Interviewer: The target is a DUF1659 domain-containing protein from Desulfitobacteriaceae: MAVLSAPLDSVLTVRYQTGTSAGGSPVIRQKNIGGIKSGAADQDLYEIAQALFSLVDYPPVEIRRNHQSNLIDQ

The starting antibody Fv, with heavy (H:) and light (L:) chains each numbered sequentially, is: VH: EVQLVESGGGLVQPGGSLRLSCAASGFILSNFEDNWVRQAPGKGLEWVGEIDSQFGIVTTHYAESVKGRFTISRDDSKNSLYLQMNSLKTEDTAVYYCARLDPVDPYFGNPEDDESPWGQGTTVTVSS VL: DIVMTQTPLSLSVTPGQPASISCKSSQSVRFTKRHTLLNWVLQKPGQSPQRLIYEVSNRDSGVPDRFSGSGSGTDFTLKISRVEAEDVGVYYCMQTYGEYTFGQGTKLEIK

The predicted pose of the binder on its target:
Amino acid sequence: MAVLSAPLDSVLTVRYQTGTSAGGSPVIRQKNIGGIKSGAADQDLYEIAQALFSLVDYPPVEIRRNHQSNLIDQ
Amino acid sequence: EVQLVESGGGLVQPGGSLRLSCAASGFILSNFEDNWVRQAPGKGLEWVGEIDSQFGIVTTHYAESVKGRFTISRDDSKNSLYLQMNSLKTEDTAVYYCARLDPVDPYFGNPEDDESPWGQGTTVTVSS
Amino acid sequence: DIVMTQTPLSLSVTPGQPASISCKSSQSVRFTKRHTLLNWVLQKPGQSPQRLIYEVSNRDSGVPDRFSGSGSGTDFTLKISRVEAEDVGVYYCMQTYGEYTFGQGTKLEIK
């Protein structure tokens, strides 16, 4: 009797800078991008995020991938 | 609807102390940079200080004119911002506003996150 | 501190006529190539300040299109194409690039 892990779609989370605070610290916002296939390559996701944020000219400060799985009893 | 409401203003003697409050509704203060701005009678706007928290780290910054005398704090359970004013001077006489002044993000932000609410102000008078 | 200098400090305008307000910063307030952190704030008589324009030229929601902002580098302009009675108040430029500072304000009155 074994539990199987069935991967689900990933979520890509990007934190990016939109400005500076009055004290000079970065002002950071977060965008979650869903619908990422579990088999998508991390390198491709990183490059897409960099390209997207270069278009809007907000520097990304963190690019994170969140994996999800169903745990299924056989 | 996002709102800020100041309170706690009044008359105080030079050298005295006063604590202002700012209650927020429609948004969570700790998600934003929160500011105090003041306006002396017949004068322009002057930034007083900010409290900001990102990634669990809280920082404060103050204008040089109030540094060491004023302290900004926040009570997250009450969603309220405070300005403790000590060693008050006559030149601190002003209407005090709390305001959210964060940069706009028109691409990925929620419209509510890009609002810039100001309270209606509370008056502090420092005189003998 | 970044000093914001407005001219004129007072402006009296016949209704229906244009108005123009200049704002100069002591140093660049450009955050990135596409983002310059210069706002315009209006304080109507007896009211709290309210943001009118963000990032040089973008009107906030509900701001009439007779208001326009322009500029680059350290020189910025707010224009009102046809002044109306409801436009009376004090206009401030404001930078959020460094420690926040405001211009001195420009009081707009109806002649």

Designer: Every structure and every change in binding here is computed, not measured.

Interviewer: Does H:F108→Q + L:G98→H give better affinity than the starting design has?

Designer: No, predicted affinity is poorer. In CDR-H3, H:F108 nestles among target residues Y16, K31, L52, F53 and V56, while L:G98 only grazes target T20, S21 and A22. The variant cannot be placed reliably on the target. Polar glutamine probably suits that largely hydrophobic patch badly, but the added bulk of histidine could also contribute.

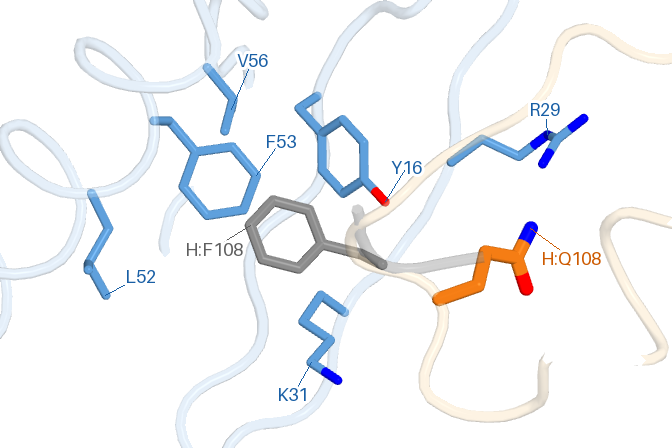
H:F108→Q near target Y16, L52, F53 and V56, with the old side chain gray, the new one orange and target residues blue. Throughout, dashed lines are the polar contacts of just the one model drawn; the text counts only contacts that most of the models share.

Interviewer: Does L:E99→I leave binding unchanged?

Designer: Yes, it is about the same in the prediction, so the starting design stays. This CDR-L3 residue gives up a backbone-to-backbone hydrogen bond with target A22 and now merely brushes it. Neither that bond nor the negative charge seems essential here.

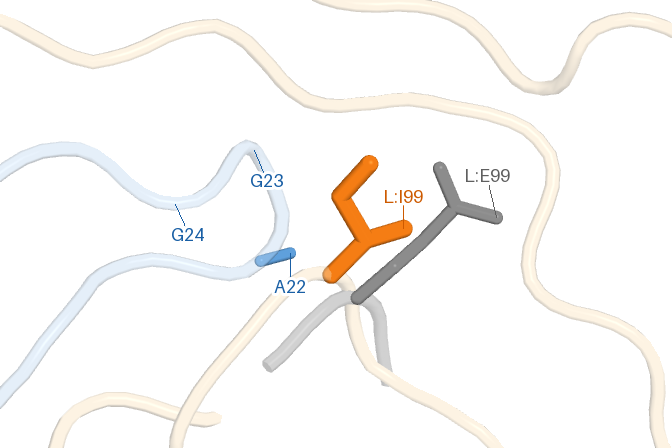
L:E99→I beside target A22, G23 and G24.

Interviewer: Choose one label for H:D105→G: beneficial, detrimental or neutral.

Designer: Detrimental to predicted binding. The aspartate hydrogen-bonds to target Y16 and lies against Y16, T18, R29 and Y58. With glycine, no dependable complex emerges. Removing the side chain probably costs those contacts and may leave CDR-H3 too flexible.

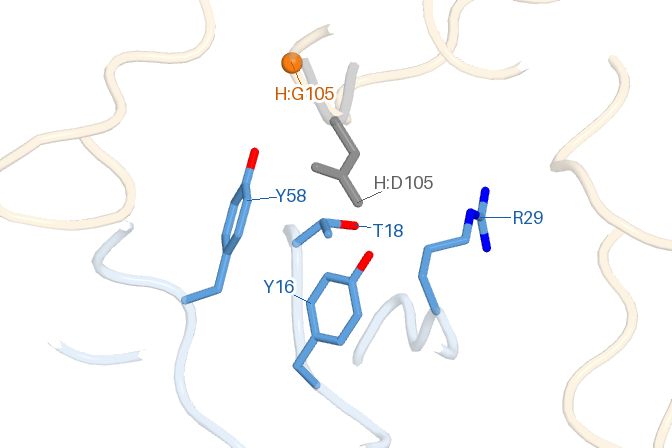
H:D105→G with target Y16, T18, R29 and Y58.

Interviewer: Evaluate H:D52→M + H:Y107→S + L:F31→E: better binder, worse binder or equivalent?

Designer: A worse binder, as modelled. H:D52 hardly reaches target S21, but H:Y107 rests on target V56 and Y58, and L:F31 covers Q17, T18, G19 and P59. The variant's placement is too uncertain to read new contacts. Trading two aromatic rings for polar groups is a plausible cause, though the three mutations are not separated here.

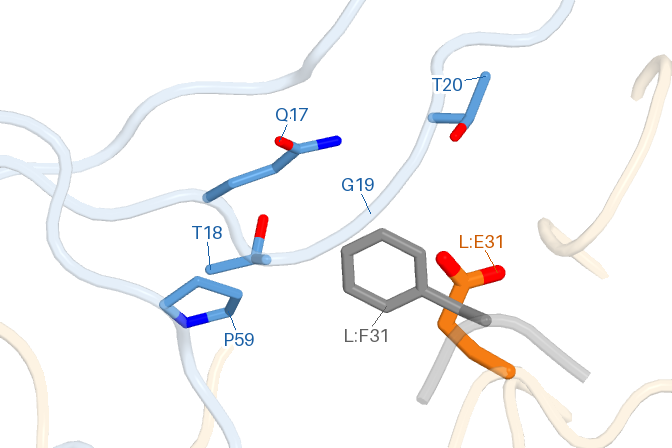
L:F31→E with target Q17, T18, G19, T20 and P59.

Interviewer: Would H:E33→D + H:D113→E tighten or loosen the grip on the target?

Designer: Neither, the prediction suggests, so they are not kept. Shortening H:E33 loses its hydrogen bond to the target's A22 backbone and most of its contact with S21. The longer H:E113 keeps a backbone hydrogen bond to target R29 and adds a salt bridge to it. Elsewhere, H:Y107 slips off target Y58. The gain and losses may cancel.

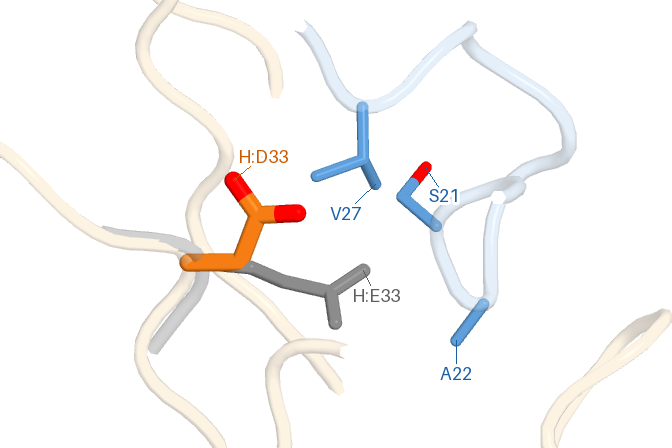
H:E33→D near target S21, A22 and V27.

Interviewer: Does L:L37→R + L:T96→I hurt binding?

Designer: Yes, it is predicted to hurt. Where leucine skims target T18, G19 and T20, arginine hydrogen-bonds to the T18 backbone. L:I96 loses threonine's faint contact with T20, H:P103 leaves target V27, and H:F108 picks up Y58. A new hydrogen bond does not guarantee a gain, and either mutation could be responsible.

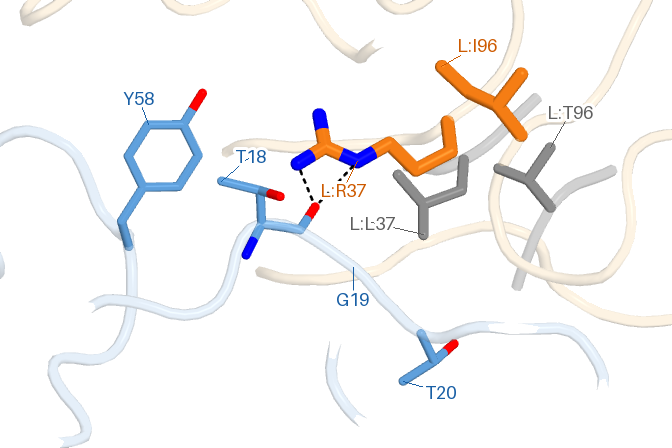
L:L37→R + L:T96→I with target T18, G19, T20 and Y58.

Interviewer: Does H:N35→R + H:D105→S improve affinity over the best design so far?

Designer: No, computed affinity is poorer, and no trustworthy bound structure results. H:N35 has no lasting target contact, whereas H:D105 supplies the hydrogen bond to target Y16 and the packing around it. Taken with the glycine variant, this suggests that aspartate's size or charge matters, although a bulky H:R35 might itself disturb the antibody.

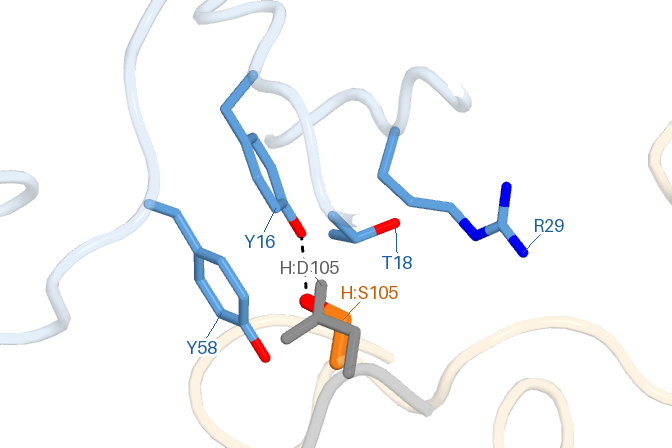
H:D105→S with target Y16, T18, R29 and Y58.

Interviewer: Is binding unchanged by H:F108→W?

Designer: No, predicted binding goes down. Tryptophan meets the same target residues as phenylalanine, namely Y16, K31, L52, F53 and V56, so the contacts alone don't explain the drop. The larger ring may simply fit this patch less comfortably.

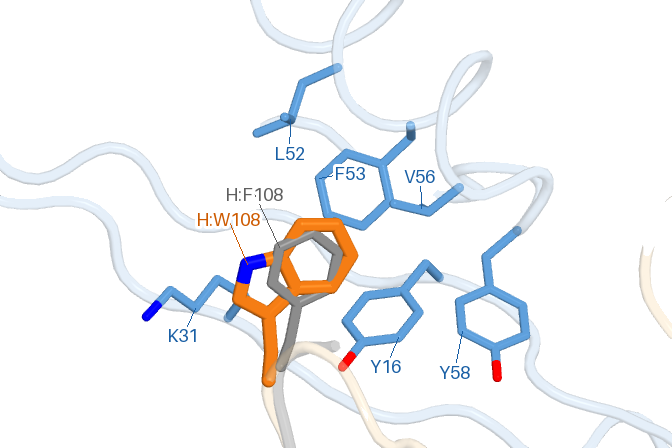
H:F108→W among target Y16, K31, L52, F53, V56 and Y58.

Interviewer: Is H:G109→S + L:H35→Y beneficial, detrimental or neutral?

Designer: Detrimental, by prediction. L:H35 hydrogen-bonds to the target's V56 backbone and leans on D57 and Y58, while H:G109 lightly touches Y16 and R29. The variant sits differently on the target, with neither new residue in steady contact. Tyrosine may be too large, or serine may restrict a turn that glycine allows.

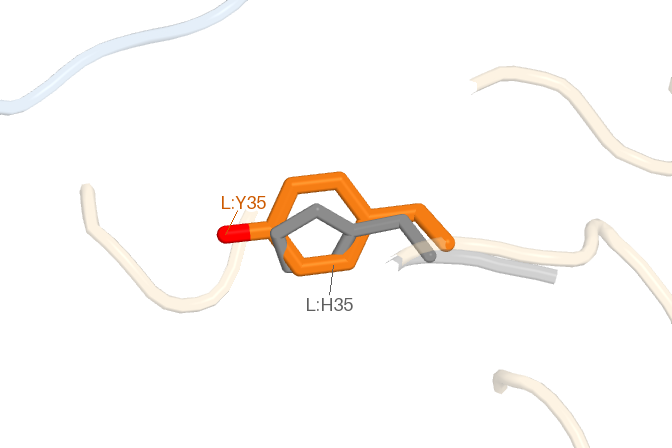
L:H35→Y, with the old binder laid onto the new pose and no target residue close enough to draw.

Interviewer: Does H:D52→M alone make a better, worse or equivalent binder?

Designer: A better binder in the prediction, and it becomes the best design so far. In CDR-H2, methionine settles against target S21, which aspartate scarcely reaches. A longer, uncharged side chain seems to suit this small, neutral neighbour. It also suggests that the earlier variant containing this mutation suffers from losing one or both aromatic rings.

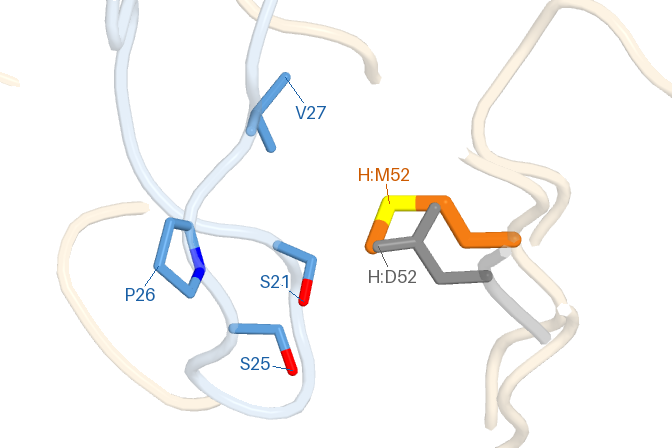
H:D52→M near target S21, S25, P26 and V27.

Interviewer: Would adding H:F55→A + L:T96→D tighten or loosen the grip?

Designer: It is expected to loosen it. H:F55 lies against target R15 and I28, and alanine holds neither. L:D96 makes a backbone hydrogen bond to target R29, where threonine only grazes T20. Meanwhile, H:E50 loses a hydrogen bond to target S21, H:M52 leaves S21, and H:Q54 loses its bond to the P26 backbone. The ring may help seat CDR-H2, though its effect is not isolated.

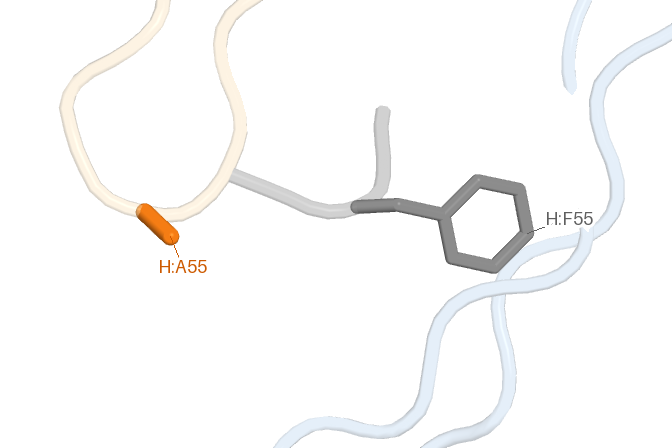
H:F55→A, with the old binder superimposed on the new pose and no target residue near enough to show.

Interviewer: Does H:D114→N + L:L37→K hurt binding?

Designer: No, it helps predicted binding, and both mutations carry forward. Lysine turns leucine's glancing contacts into a hydrogen bond to the target's T18 backbone. H:D114 has already lost the salt bridge to target R29 that it makes in the starting design, and asparagine has no steady contact either. The gain comes despite lost packing of H:E33 against target S21 and of H:P103 against T18 and V27. Since L:R37 also bonds to T18 in a poorer variant, that bond alone cannot explain the result; side-chain shape or the accompanying mutations may decide it.

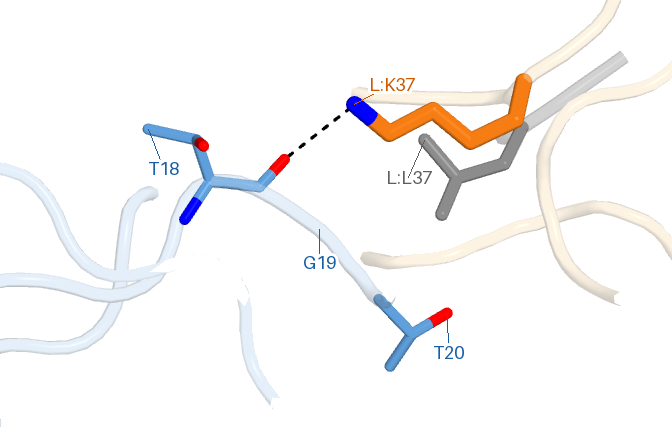
L:L37→K beside target T18, G19 and T20.

Interviewer: On this background, does L:E99→I give better affinity than the best design so far?

Designer: No, modelled affinity is about equal, so glutamate stays. Isoleucine extends a light touch on target A22 to G23 and G24. H:W47 gains contact with G23, and H:E33 meets V27 and forms a salt bridge with R29. Lost packing between H:E50 and target A22, and between H:F108 and target L52, may offset that.

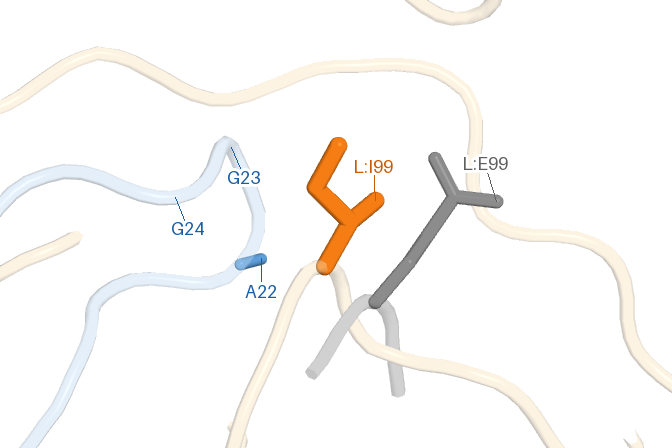
L:E99→I with target A22, G23 and G24.

Interviewer: Does H:E50→V + L:T32→N + L:K33→S leave binding unchanged?

Designer: No, predicted binding falls sharply. H:E50 hydrogen-bonds to the target backbone at A22 and G23, which valine's side chain cannot do, and valine only brushes A22. Both light-chain positions keep their hydrogen bonds to target D57 and even add contact, although L:R34 loses its own bond there. Among other shifts, H:F108 trades target K31 for Y58. Losing the glutamate is the likeliest cause, but that remains an inference.

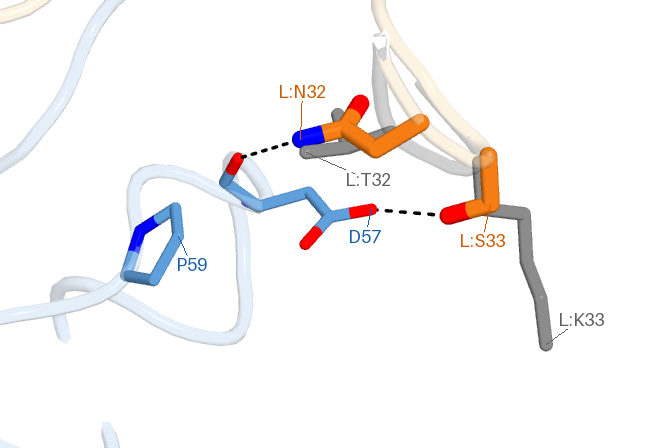
L:T32→N + L:K33→S beside target D57 and P59.

Interviewer: Which label fits H:E33→S + H:D34→N + L:E99→I: beneficial, detrimental or neutral?

Designer: Beneficial, as computed, and all three are kept. H:E33 skims target S21 and V27, serine only S21, and neither H:D34 nor H:N34 has steady contact. L:I99 again brushes target A22, G23 and G24. Around them, H:W47 gains G23, H:E50 shifts its packing from A22 to G23, and H:P103 regains T18. Removing three negative charges may help this target loop settle. Because L:E99→I alone is neutral, the gain seems to need at least one of the heavy-chain mutations.

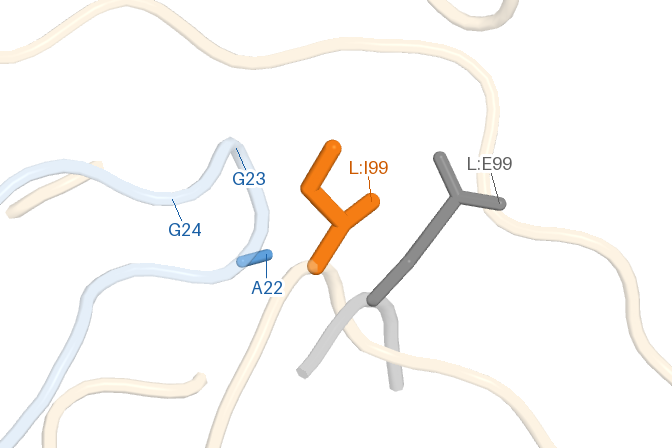
L:E99→I next to target A22, G23 and G24.

Interviewer: Evaluate L:I99→A: better binder, worse binder or equivalent?

Designer: A worse binder by prediction, so isoleucine stays. Alanine makes a backbone-to-backbone hydrogen bond with target A22 but no longer reaches G23 or G24. H:E50 and H:H61 gain packing against A22, while H:W47 and H:E50 lose it against G23, and H:E50 loses its hydrogen bond to S21. Isoleucine's bulk may help position the target loop against the heavy chain.

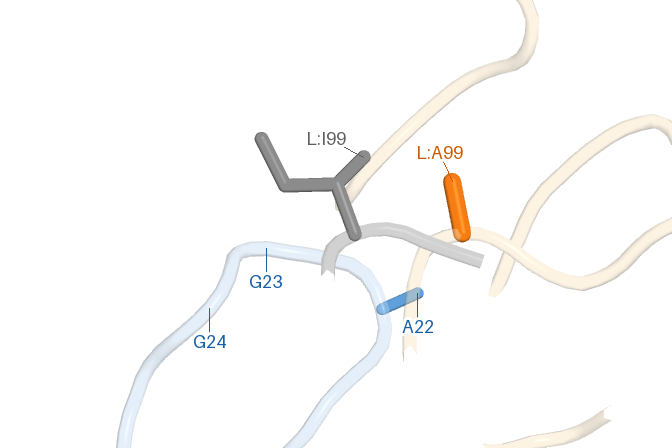
L:I99→A with target A22, G23 and G24.

Interviewer: Which design is best overall?

Designer: The one carrying H:E33→S + H:D34→N + H:D52→M + H:D114→N + L:L37→K + L:E99→I. It is predicted to bind far better than the start, and its interface is modelled with confidence. Its sequence is: VH: EVQLVESGGGLVQPGGSLRLSCAASGFILSNFSNNWVRQAPGKGLEWVGEIMSQFGIVTTHYAESVKGRFTISRDDSKNSLYLQMNSLKTEDTAVYYCARLDPVDPYFGNPEDNESPWGQGTTVTVSS VL: DIVMTQTPLSLSVTPGQPASISCKSSQSVRFTKRHTKLNWVLQKPGQSPQRLIYEVSNRDSGVPDRFSGSGSGTDFTLKISRVEAEDVGVYYCMQTYGIYTFGQGTKLEIK

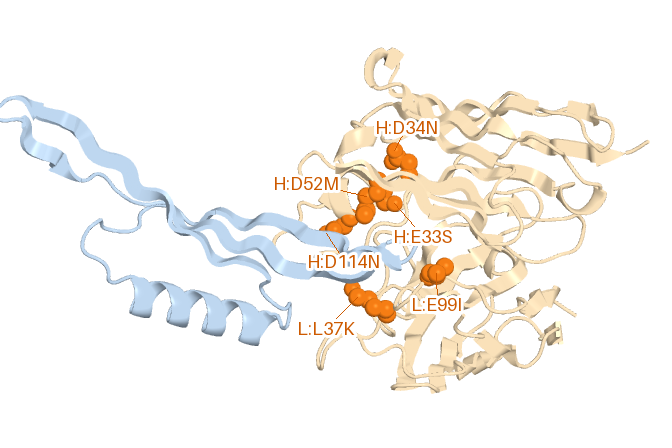
The whole final complex, with the target pale blue, the binder pale orange and side chains that differ from the start as orange spheres.

Interviewer: What does this target want from a binder?

Designer: The predictions favor phenylalanine at H:108 against the target's hydrophobic patch of Y16, L52, F53 and V56, with aspartate at H:105 bonding to Y16. Around target S21 to G24, they favor methionine over aspartate at H:52 and isoleucine over alanine at L:99. Single mutations support each of these choices.

The evidence from combined mutations is less direct. It favors hydrogen bonds to the target's exposed backbone, from H:E50 to A22 and G23, L:H35 to V56, and L:K37 to T18. It also supports keeping the aromatic rings of H:F55, H:Y107 and L:F31, and using neutral polar residues in place of the acids at H:33, H:34 and H:114.

The predictions argue against stripping acids indiscriminately, since H:E50 and H:D105 make specific bonds, and against enlarging H:F108 or swapping well-packed rings for small or polar side chains. They favor new contacts that leave these anchors in place.